The binder covers a patch of Arabidopsis ANTHESIS PROMOTING FACTOR 1 (APRF1) where an exposed strand edge runs beside hydrophobic side chains and several lysines. The starting design is an 81-residue minibinder that lays its second strand along that edge, with its first helix alongside.

Target sequence: MSLTELDDGLVRRMAMGAVFSDFGGKIHSVGFHRTDDLLVTSSEDDSLRLFDIANAKQLKITYHKKHGTDRVCFTHHPSSLICSSRYNLESTGESLRYLSMYDNRILRYFKGHKDRVVSLCMSPINDSFMSGSLDRSVRLWDLRVNACQGILHLRGRPAVAYDQQGLVFAIAMEGGAVKLFDSRCYDKGPFDTFLVGGDTAEVNDIKFSNDGKSMLLTTTNNNIYVLDAYRGEKKCGFSLEPSQGTPIEATFTPDGKYVLSGSGDGTLHAWNIENPSEVARWENNIGVVSCLKWAPRRAMFVAASTVLTFWIPNDGESPAPADPPTDQQQ

Starting binder: SEKEIKITIKVPKEDAQEVLRKINELAEKYNDEVWIEFEGDTVIILITVVGSEEAIERFIEELEKLAKEEGVELEVERHEE

The two are predicted to dock like this:
């Protein structure tokens, strides 16, 4: 790991570098590969795009007109992805695809969800993954098998996440409920349940910190909660400006000491969660940032709207923004 | 029954934007997959078509017309079911 420690000063020095602006609509999700310097995006233009983050270059694009693209994540292989569908669900049942960007083909369809997948999470330790859908279910899958391995029926919109060891997963649902499951015996039900943000909160995203000690939750009423991962006690919380229906994504830094988030007013924010305080605020001209992730192994983050931006520390030697030359492949 | 074919188009980078735009418009009509790789000064466009034999023939006919207009060559690979 090249990043052993971040501090307030480095976080404050983060600045926009490379910019990619040739998307034909909003970016729906972004994801980093766990170990390789790769990023994938999904977009309203029905594309999946693969980027080399070390060189700030677009490597591959695929367009999937039949199903569109929505949620996306890497598998453990740097060229393989899981992507959720936006279109043609009722006629095909093809809610999820496993695909290879190396072989340029769809390897497998996973059928079962009756409505859009809104949350997608790859197991950190094996070829299992989870999908949460507006059909009020969470499904568990294995990349090697077409058939769904398990179904959990829940209330409301689910958000799903594995802990860093893959031994526990969390599901957030209606009423601010967060339920913890043992990954090996989830059919016995949750081993714990927490409430966050009162009965009216609806969690739209959940993440574990890399050390497994904290959970990060974002809600549809524009709040961020940082909880103790297994006791459910609130460590801190932050309120954001309303985003008019666009979910706001928040992210941990790799050391778990900072949280970054967009806001409905178009600003970006960073907070120190060990000594709760806002350490940075950025105004920028790309609108409301809906996708925000800090790279797992680098001092960089990506922020996306209809435009994808790479953010790196400004130490006086930072590269100039690379947009639009990076889209010359088009 | 459904069949699958794959078509490869190689385009000089300088011509690729217009060719790709037209291919994407056609691919949308038939719900095709389009995969794009960059190899030096060449853009490789891979199209996967899945459908009835009749739908595939119609797509190939339209794509051949586009290819002739743009001065590009097609490479068609048929797969056994």
């Amino acid at each position: 790991m090249s990043l052993t420690e971040l501090d307030d000063g480095l976080v404050r020095r983060m600045a926009m570098g490379a910019v990619f602006s040739d998307f034909g609509g909003k970016i729906h999700s972004v994801g980093f590969h766990r170990t390789d310097d790769l990023l994938v995006t999904s977009s309203e233009d029905d594309s999946l795009r693969l980027f080399d983050i070390a060189n700030a270059k677009q490597l591959k694009i695929t367009y999937h007109k039949k199903h569109g693209t929505d949620r996306v994540c890497f598998t453990h292989h740097p060229s393989s992805l899981i992507c959720s569908s936006r279109y043609n669900l009722e006629s095909t049942g093809e809610s999820l695809r496993y695909l290879s960007m190396y072989d340029n083909r769809i390897l497998r369809y996973f059928k079962g969800h009756k409505d859009r997948v809104v949350s997608l999470c790859m197991s950190p330790i094996n070829d299992s993954f989870m999908s949460g859908s507006l059909d009020r279910s969470v499904r568990l899958w294995d990349l090697r098998v077409n058939a769904c391995q398990g179904i959990l029926h829940l209330r409301g919109r689910p958000a799903v996440a594995y802990d860093q060891q893959g031994l526990v997963f969390a599901i957030a649902m209606e009423g601010g409920a967060v339920k913890l499951f043992d990954s090996r015996c989830y059919d016995k039900g949750p081993f714990d349940t927490f409430l966050v943000g009162g009965d009216t909160a609806e969690v739209n995203d959940i993440k574990f910190s890399n050390d497994g000690k904290s959970m990060l939750l974002t809600t549809t009423n524009n709040n961020i909660y940082v909880l103790d991962a297994y006791r459910g006690e609130k460590k801190c919380g932050f309120s954001l400006e309303p985003s008019q229906g666009t979910p706001i994504e928040a992210t941990f830094t790799p050391d778990g000491k900072y949280v970054l988030s967009g806001s409905g007013d178009g600003t970006l924010h960073a907070w120190n969660i060990e000594n709760p305080s806002e350490v940075a605020r950025w105004e920028n001209n790309i609108g409301v940032v809906s996708c925000l992730k800090w790279a797992p192994r680098r001092a960089m983050f990506v922020a996306a709207s209809t435009v994808l931006t790479f953010w790196i520390p400004n130490d006086g030697e930072s590269p100039a923004p690379a947009d639009p030359p990076t889209d010359q492949q088009q | 029954s459904e069949k699958e074919i794959k078509i490869t188009i190689k385009v000089p980078k300088e011509d690729a934007q217009e060719v790709l735009r037209k291919i994407n418009e056609l691919a949308e009509k038939y719900n095709d997959e389009v995969w794009i790789e960059f190899e030096g000064d060449t853009v490789i466009i891979l199209i996967t078509v899945v459908g009835s034999e009749e739908a595939i023939e119609r797509f190939i006919e339209e794509l051949e017309k586009l290819a002739k207009e743009e001065g590009v060559e097609l490479e068609v690979e048929r797969h056994e079911e």

Every structure here is a computed model, and every verdict on binding is a prediction drawn from it, not a measurement. Each trial makes substitutions in the parent, meaning the best design so far, and is compared with it.

## Trial 1: Positions 24, 35 and 36

Q: What happens on changing the binder's asparagine 24 to arginine, tryptophan 35 to glutamine and isoleucine 36 to methionine? Asn24 rests on target Tyr63, while Trp35 nestles among target Thr62, His64, Leu99, Met101, Asn104 and Arg105. Ile36 pairs backbones with target Ile61 and touches both it and Tyr63.

A: Predicted binding is far weaker, and no reliable bound arrangement emerges. Losing the large tryptophan ring is a plausible cause, though the substitutions cannot be separated.

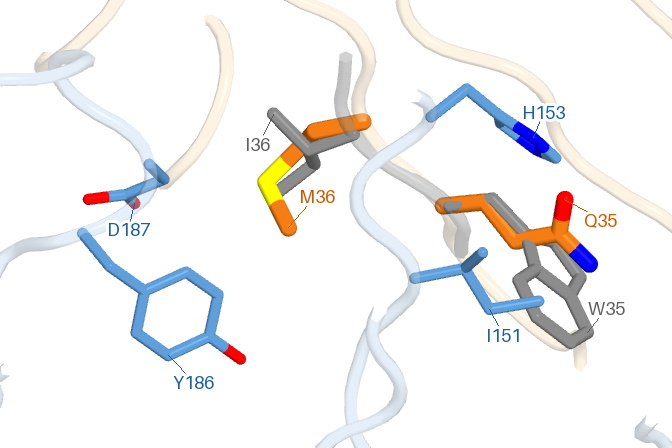
Tryptophan 35 to glutamine and isoleucine 36 to methionine, with the parent overlaid on the new pose, old side chains gray, new ones orange and target Ile151, His153, Tyr186 and Asp187 blue. Throughout, dashed lines are the polar contacts of just the one model drawn; only those that persist from model to model count as bonds in the text.

## Trial 2: Positions 6, 33 and 34

Q: How about lysine 6 to tyrosine, glutamate 33 to leucine and valine 34 to asparagine? Lys6 grazes target Asn104 and Arg105, Glu33 leans on target Ile106, and Val34's backbone hydrogen-bonds to target Thr62 and Tyr63.

A: This variant has much weaker predicted binding and cannot be placed with confidence. Asparagine suits strands less well than valine and may unsettle the pairing, but either other substitution could contribute.

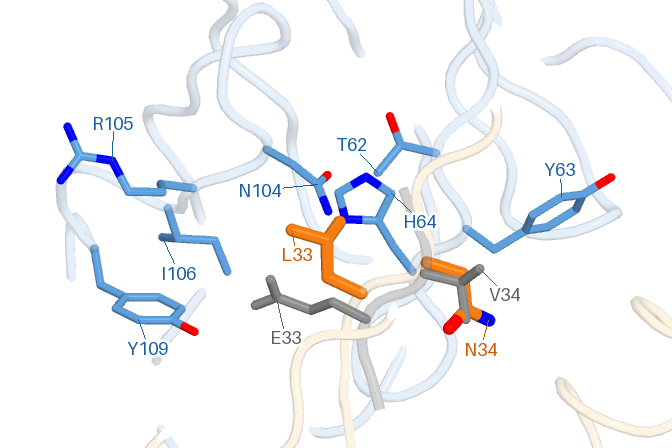
Glutamate 33 to leucine and valine 34 to asparagine, with target Thr62, Tyr63 and Ile106 among the residues drawn.

## Trial 3: Positions 6, 34 and 38

Q: What comes of lysine 6 to glutamine, valine 34 to glutamine and phenylalanine 38 to tyrosine? Lys6 sits at the interface's fringe, Val34 pairs with the target strand, and Phe38 lies against target Leu59 and Ile61.

A: Predicted binding weakens sharply, leaving the binder's position uncertain. Both this trial and the previous one replace Lys6 and Val34, which casts suspicion on those positions without isolating either.

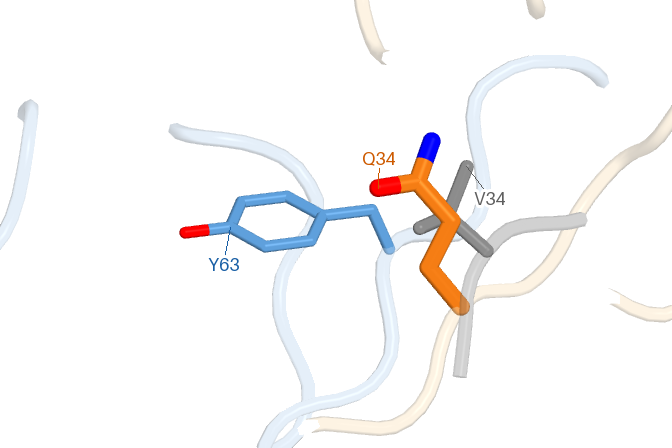
Valine 34 to glutamine, shown with target Tyr63.

## Trial 4: Positions 6, 32 and 50

Q: What about lysine 6 to arginine, aspartate 32 to alanine and valine 50 to arginine? Lys6 brushes target Asn104 and Arg105, and Asp32, in a loop, skims target Tyr63 and Lys65. Val50, on the third strand, has no consistent target contact.

A: Predicted binding is stronger, and this becomes the parent. Arg6 sits near the likewise positive target Arg105, Ala32 skims target Tyr63, and Arg50 finds no regular partner, so their contacts explain little. The benefit may be indirect: binder Asn24 now reaches target Lys65, and Phe38 reaches target Gln58.

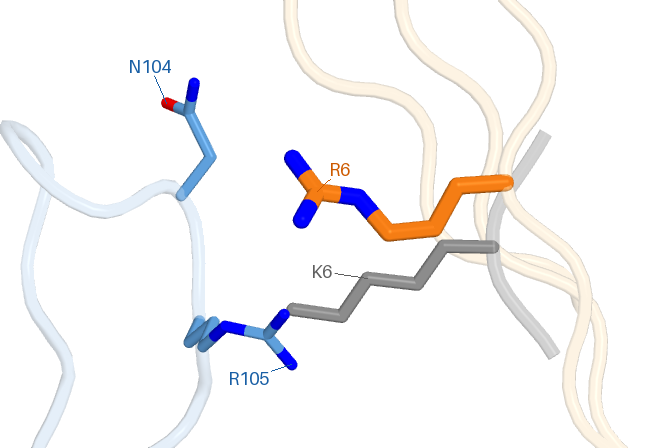
Lysine 6 to arginine, shown with target Asn104 and Arg105.

## Trial 5: Positions 6, 32 and 36

Q: What if arginine 6 to lysine and alanine 32 to aspartate, both reversions, accompany isoleucine 36 to methionine? Arg6 is near target Arg105, Ala32 just meets target Tyr63, and Ile36 presses against target Ile61 and Tyr63.

A: The result is far weaker predicted binding, with no dependable pose. Flexible methionine may brace the strand less well than branched isoleucine, but the reversions could also be responsible.

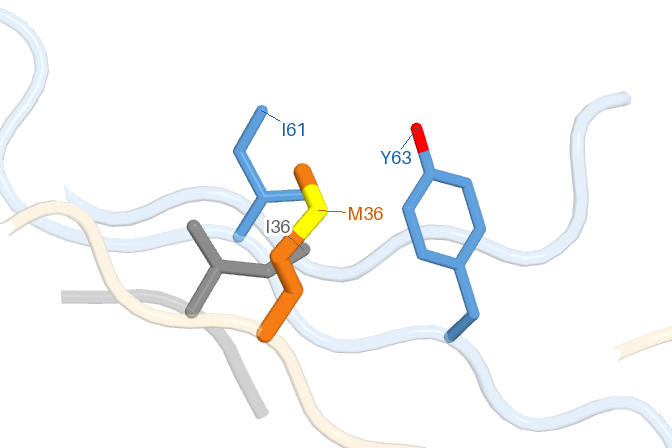
Isoleucine 36 to methionine, shown with target Ile61 and Tyr63.

## Trial 6: Positions 6, 32 and 33

Q: How do arginine 6 to lysine and alanine 32 to aspartate fare with glutamate 33 to aspartate? The parent's residues lie by target Arg105, Tyr63 and Ile106, respectively.

A: Again predicted binding is much weaker, and the placement is unreliable. A shorter side chain might fall short of target Ile106, though the shared reversions cloud that reading.

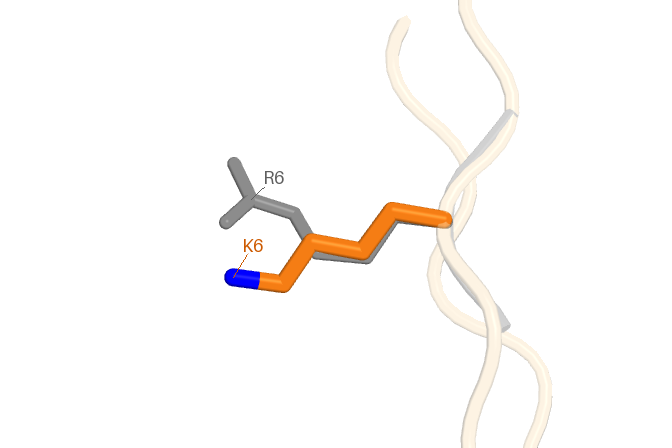
Arginine 6 to lysine, with the parent overlaid on the new pose and no target residue near enough to draw.

## Trial 7: Positions 6, 32 and 37

Q: And arginine 6 to lysine and alanine 32 to aspartate with glutamate 37 to aspartate? Arg6 and Ala32 border target Arg105 and Tyr63. Glu37 lies along target Lys60, forms a salt bridge with it and hydrogen-bonds to target Asn104.

A: Predicted binding is far weaker here too, without a trustworthy pose. Aspartate's shorter reach may matter, but three similar outcomes suggest that the reversions themselves could be costly once Arg50 is present.

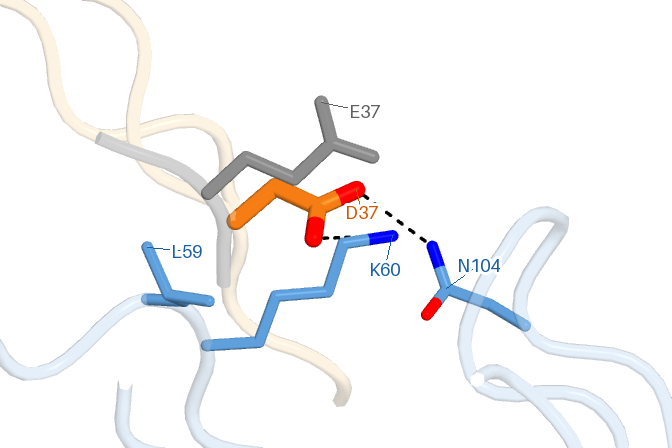
Glutamate 37 to aspartate, shown with target Leu59, Lys60 and Asn104.

## Trial 8: Position 31

Q: What does asparagine 31 to glutamate do alone? Asn31 sits in a binder loop against target Lys66.

A: It makes predicted binding far stronger and is carried forward. Glu31 keeps the Lys66 contact and hydrogen-bonds to target Asn88. Binder Ala32 gains a backbone hydrogen bond with target Lys65, while Phe38 leaves target Gln58. The longer, negative side chain probably anchors the loop in this lysine-rich corner, extending the backbone pairing.

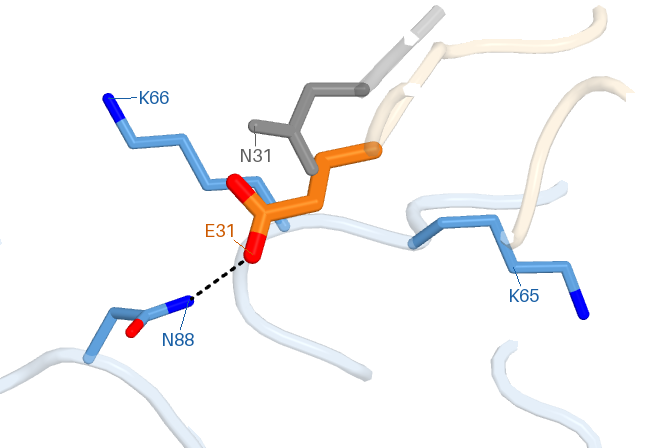
Asparagine 31 to glutamate, shown with target Lys65, Lys66 and Asn88.

## Trial 9: Positions 24 and 37

Q: What follows from asparagine 24 to isoleucine with glutamate 37 to asparagine? Asn24 touches target Tyr63, and Glu37 bonds with target Lys60 and Asn104.

A: Predicted binding is about the same, so the parent stays. Ile24 still meets Tyr63, Asn37 hydrogen-bonds to Lys60 and Asn104, and binder Arg50 reaches target Tyr109. Hydrogen bonds may stand in for the salt bridge, or the substitutions may offset each other.

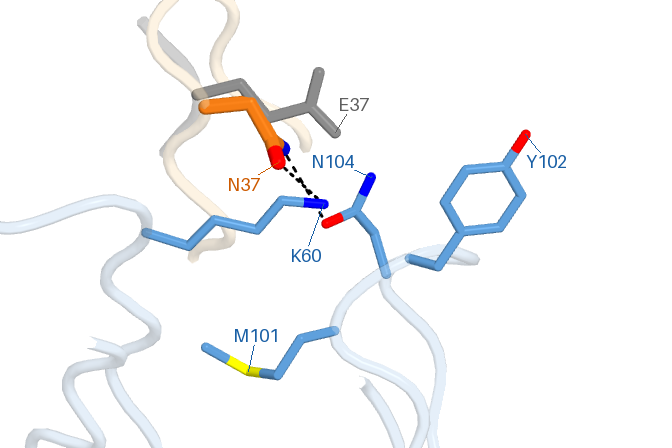
Glutamate 37 to asparagine, shown with target Lys60, Met101, Tyr102 and Asn104.

## Trial 10: Positions 24 and 35

Q: How does the binder take asparagine 24 to glycine and tryptophan 35 to leucine? Asn24 contacts target Tyr63, while Trp35 spans the surface around target His64, Leu99 and Met101.

A: Much weaker binding is predicted, with no convincing pose. Leucine, though hydrophobic, probably cannot fill the ring's space, which fits the glutamine result in trial 1. Glycine may also loosen the helix.

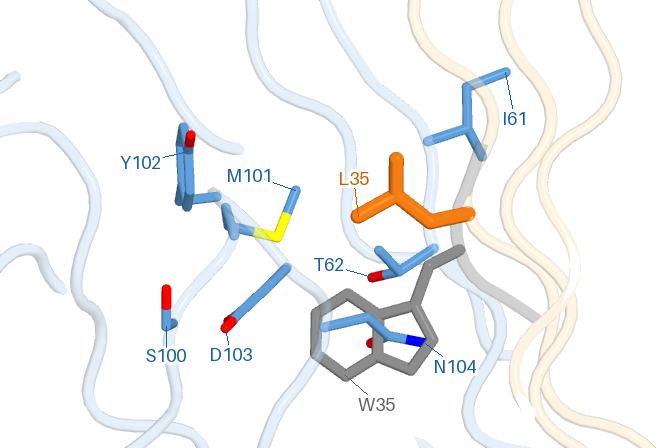
Tryptophan 35 to leucine, with target Thr62, Met101 and Asn104 among the residues drawn.

## Trial 11: Positions 24 and 46

Q: What about asparagine 24 to leucine with leucine 46 to tyrosine? Asn24 meets target Tyr63, and Leu46, on the third strand, rests against target Asn104.

A: The pair gives stronger predicted binding and makes a new parent. Both residues keep their partners. Binder Arg50, despite nearing target Lys66, gains a salt bridge with target Glu94 and a hydrogen bond to Tyr109, while binder Val34, Glu37 and Phe38 lose some packing. Leucine may suit both the helix and the aromatic neighbor, but neither substitution can take sole credit.

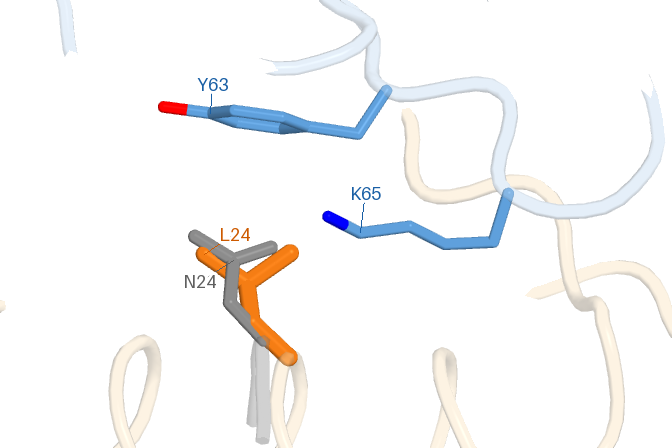
Asparagine 24 to leucine, shown with target Tyr63 and Lys65.

## Trial 12: Position 37

Q: What is the effect of glutamate 37 to leucine? Glu37 has a salt bridge to target Lys60 and a hydrogen bond to target Asn104.

A: Predicted binding becomes far weaker, and the model cannot place the binder reliably. Leucine's side chain can make neither bond. Since asparagine is tolerated in trial 9, polar bonding seems more important here than charge itself.

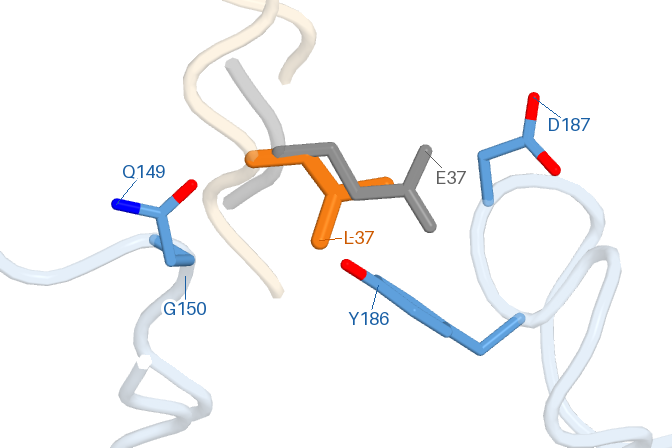
Glutamate 37 to leucine, with the parent overlaid on the new pose and target Gln149, Gly150, Tyr186 and Asp187 drawn.

## Trial 13: Position 28

Q: How does glutamate 28 to lysine play out? From the helix, Glu28 forms a salt bridge with target Lys65 but also lies near the negative target Asp46.

A: Predicted binding is weaker. Lys28 hardly reaches Lys65, although binder Arg6 gains contact with target Asn104. Losing the salt bridge apparently outweighs relieving the repulsion from Asp46.

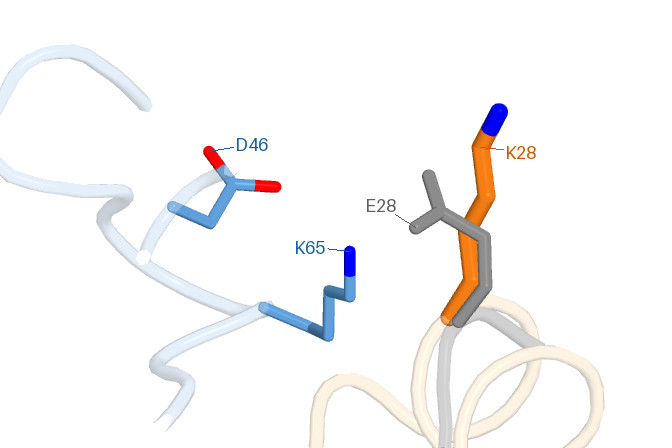
Glutamate 28 to lysine, shown with target Asp46 and Lys65.

## Trial 14: Position 27

Q: What happens with alanine 27 to tyrosine? Ala27, also on the helix, only grazes target Lys65.

A: Predicted binding is essentially unchanged, and the parent is retained. Tyr27 lies against target Tyr63 and Lys65 and hydrogen-bonds to the latter's backbone. However, binder Glu28 loses its salt bridge, and Glu31 trades its bond to target Asn88 for a salt bridge with Lys66. Gains and losses plausibly cancel.

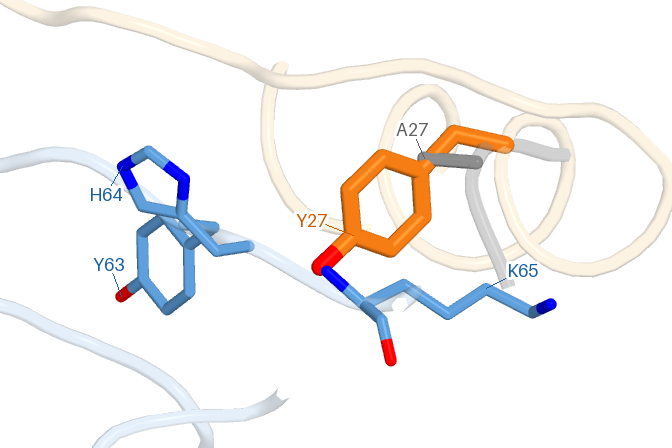
Alanine 27 to tyrosine, shown with target Tyr63, His64 and Lys65.

## What this surface wants

The best design is that of trial 11, with far stronger predicted binding than the start. It carries Arg6, Leu24, Glu31, Ala32, Tyr46 and Arg50.

Final binder: SEKEIRITIKVPKEDAQEVLRKILELAEKYEAEVWIEFEGDTVIIYITVRGSEEAIERFIEELEKLAKEEGVELEVERHEE

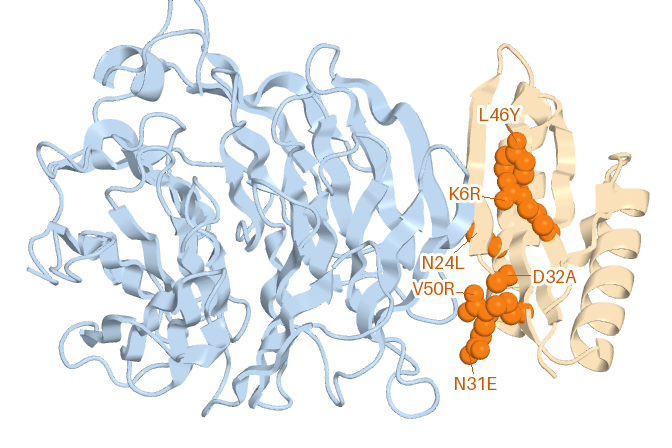
The final complex, with the target pale blue, the binder pale orange and side chains that differ from the start as orange spheres.

The predictions favor a binder whose backbone at positions 32, 34 and 36 pairs with target Lys65, Tyr63 and Ile61. They support keeping strand-friendly Val34 and Ile36 around the broad ring of Trp35, although none of these is tested alone.

The clearest preferences flank this core: glutamate at 31 for target Lys66 and Asn88, glutamate at 28 for target Lys65, and a hydrogen-bonding side chain at 37 for target Lys60 and Asn104. Leu24 on target Tyr63 and Tyr46 on target Asn104 are favored as a pair, and Arg6, Ala32 and Arg50 as a group.

The predictions argue against lysine at 28, leucine at 37 and, less certainly, shrinking Trp35 or putting polar residues at 34. Extra contacts, as at position 27, need not strengthen predicted binding when they displace existing ones.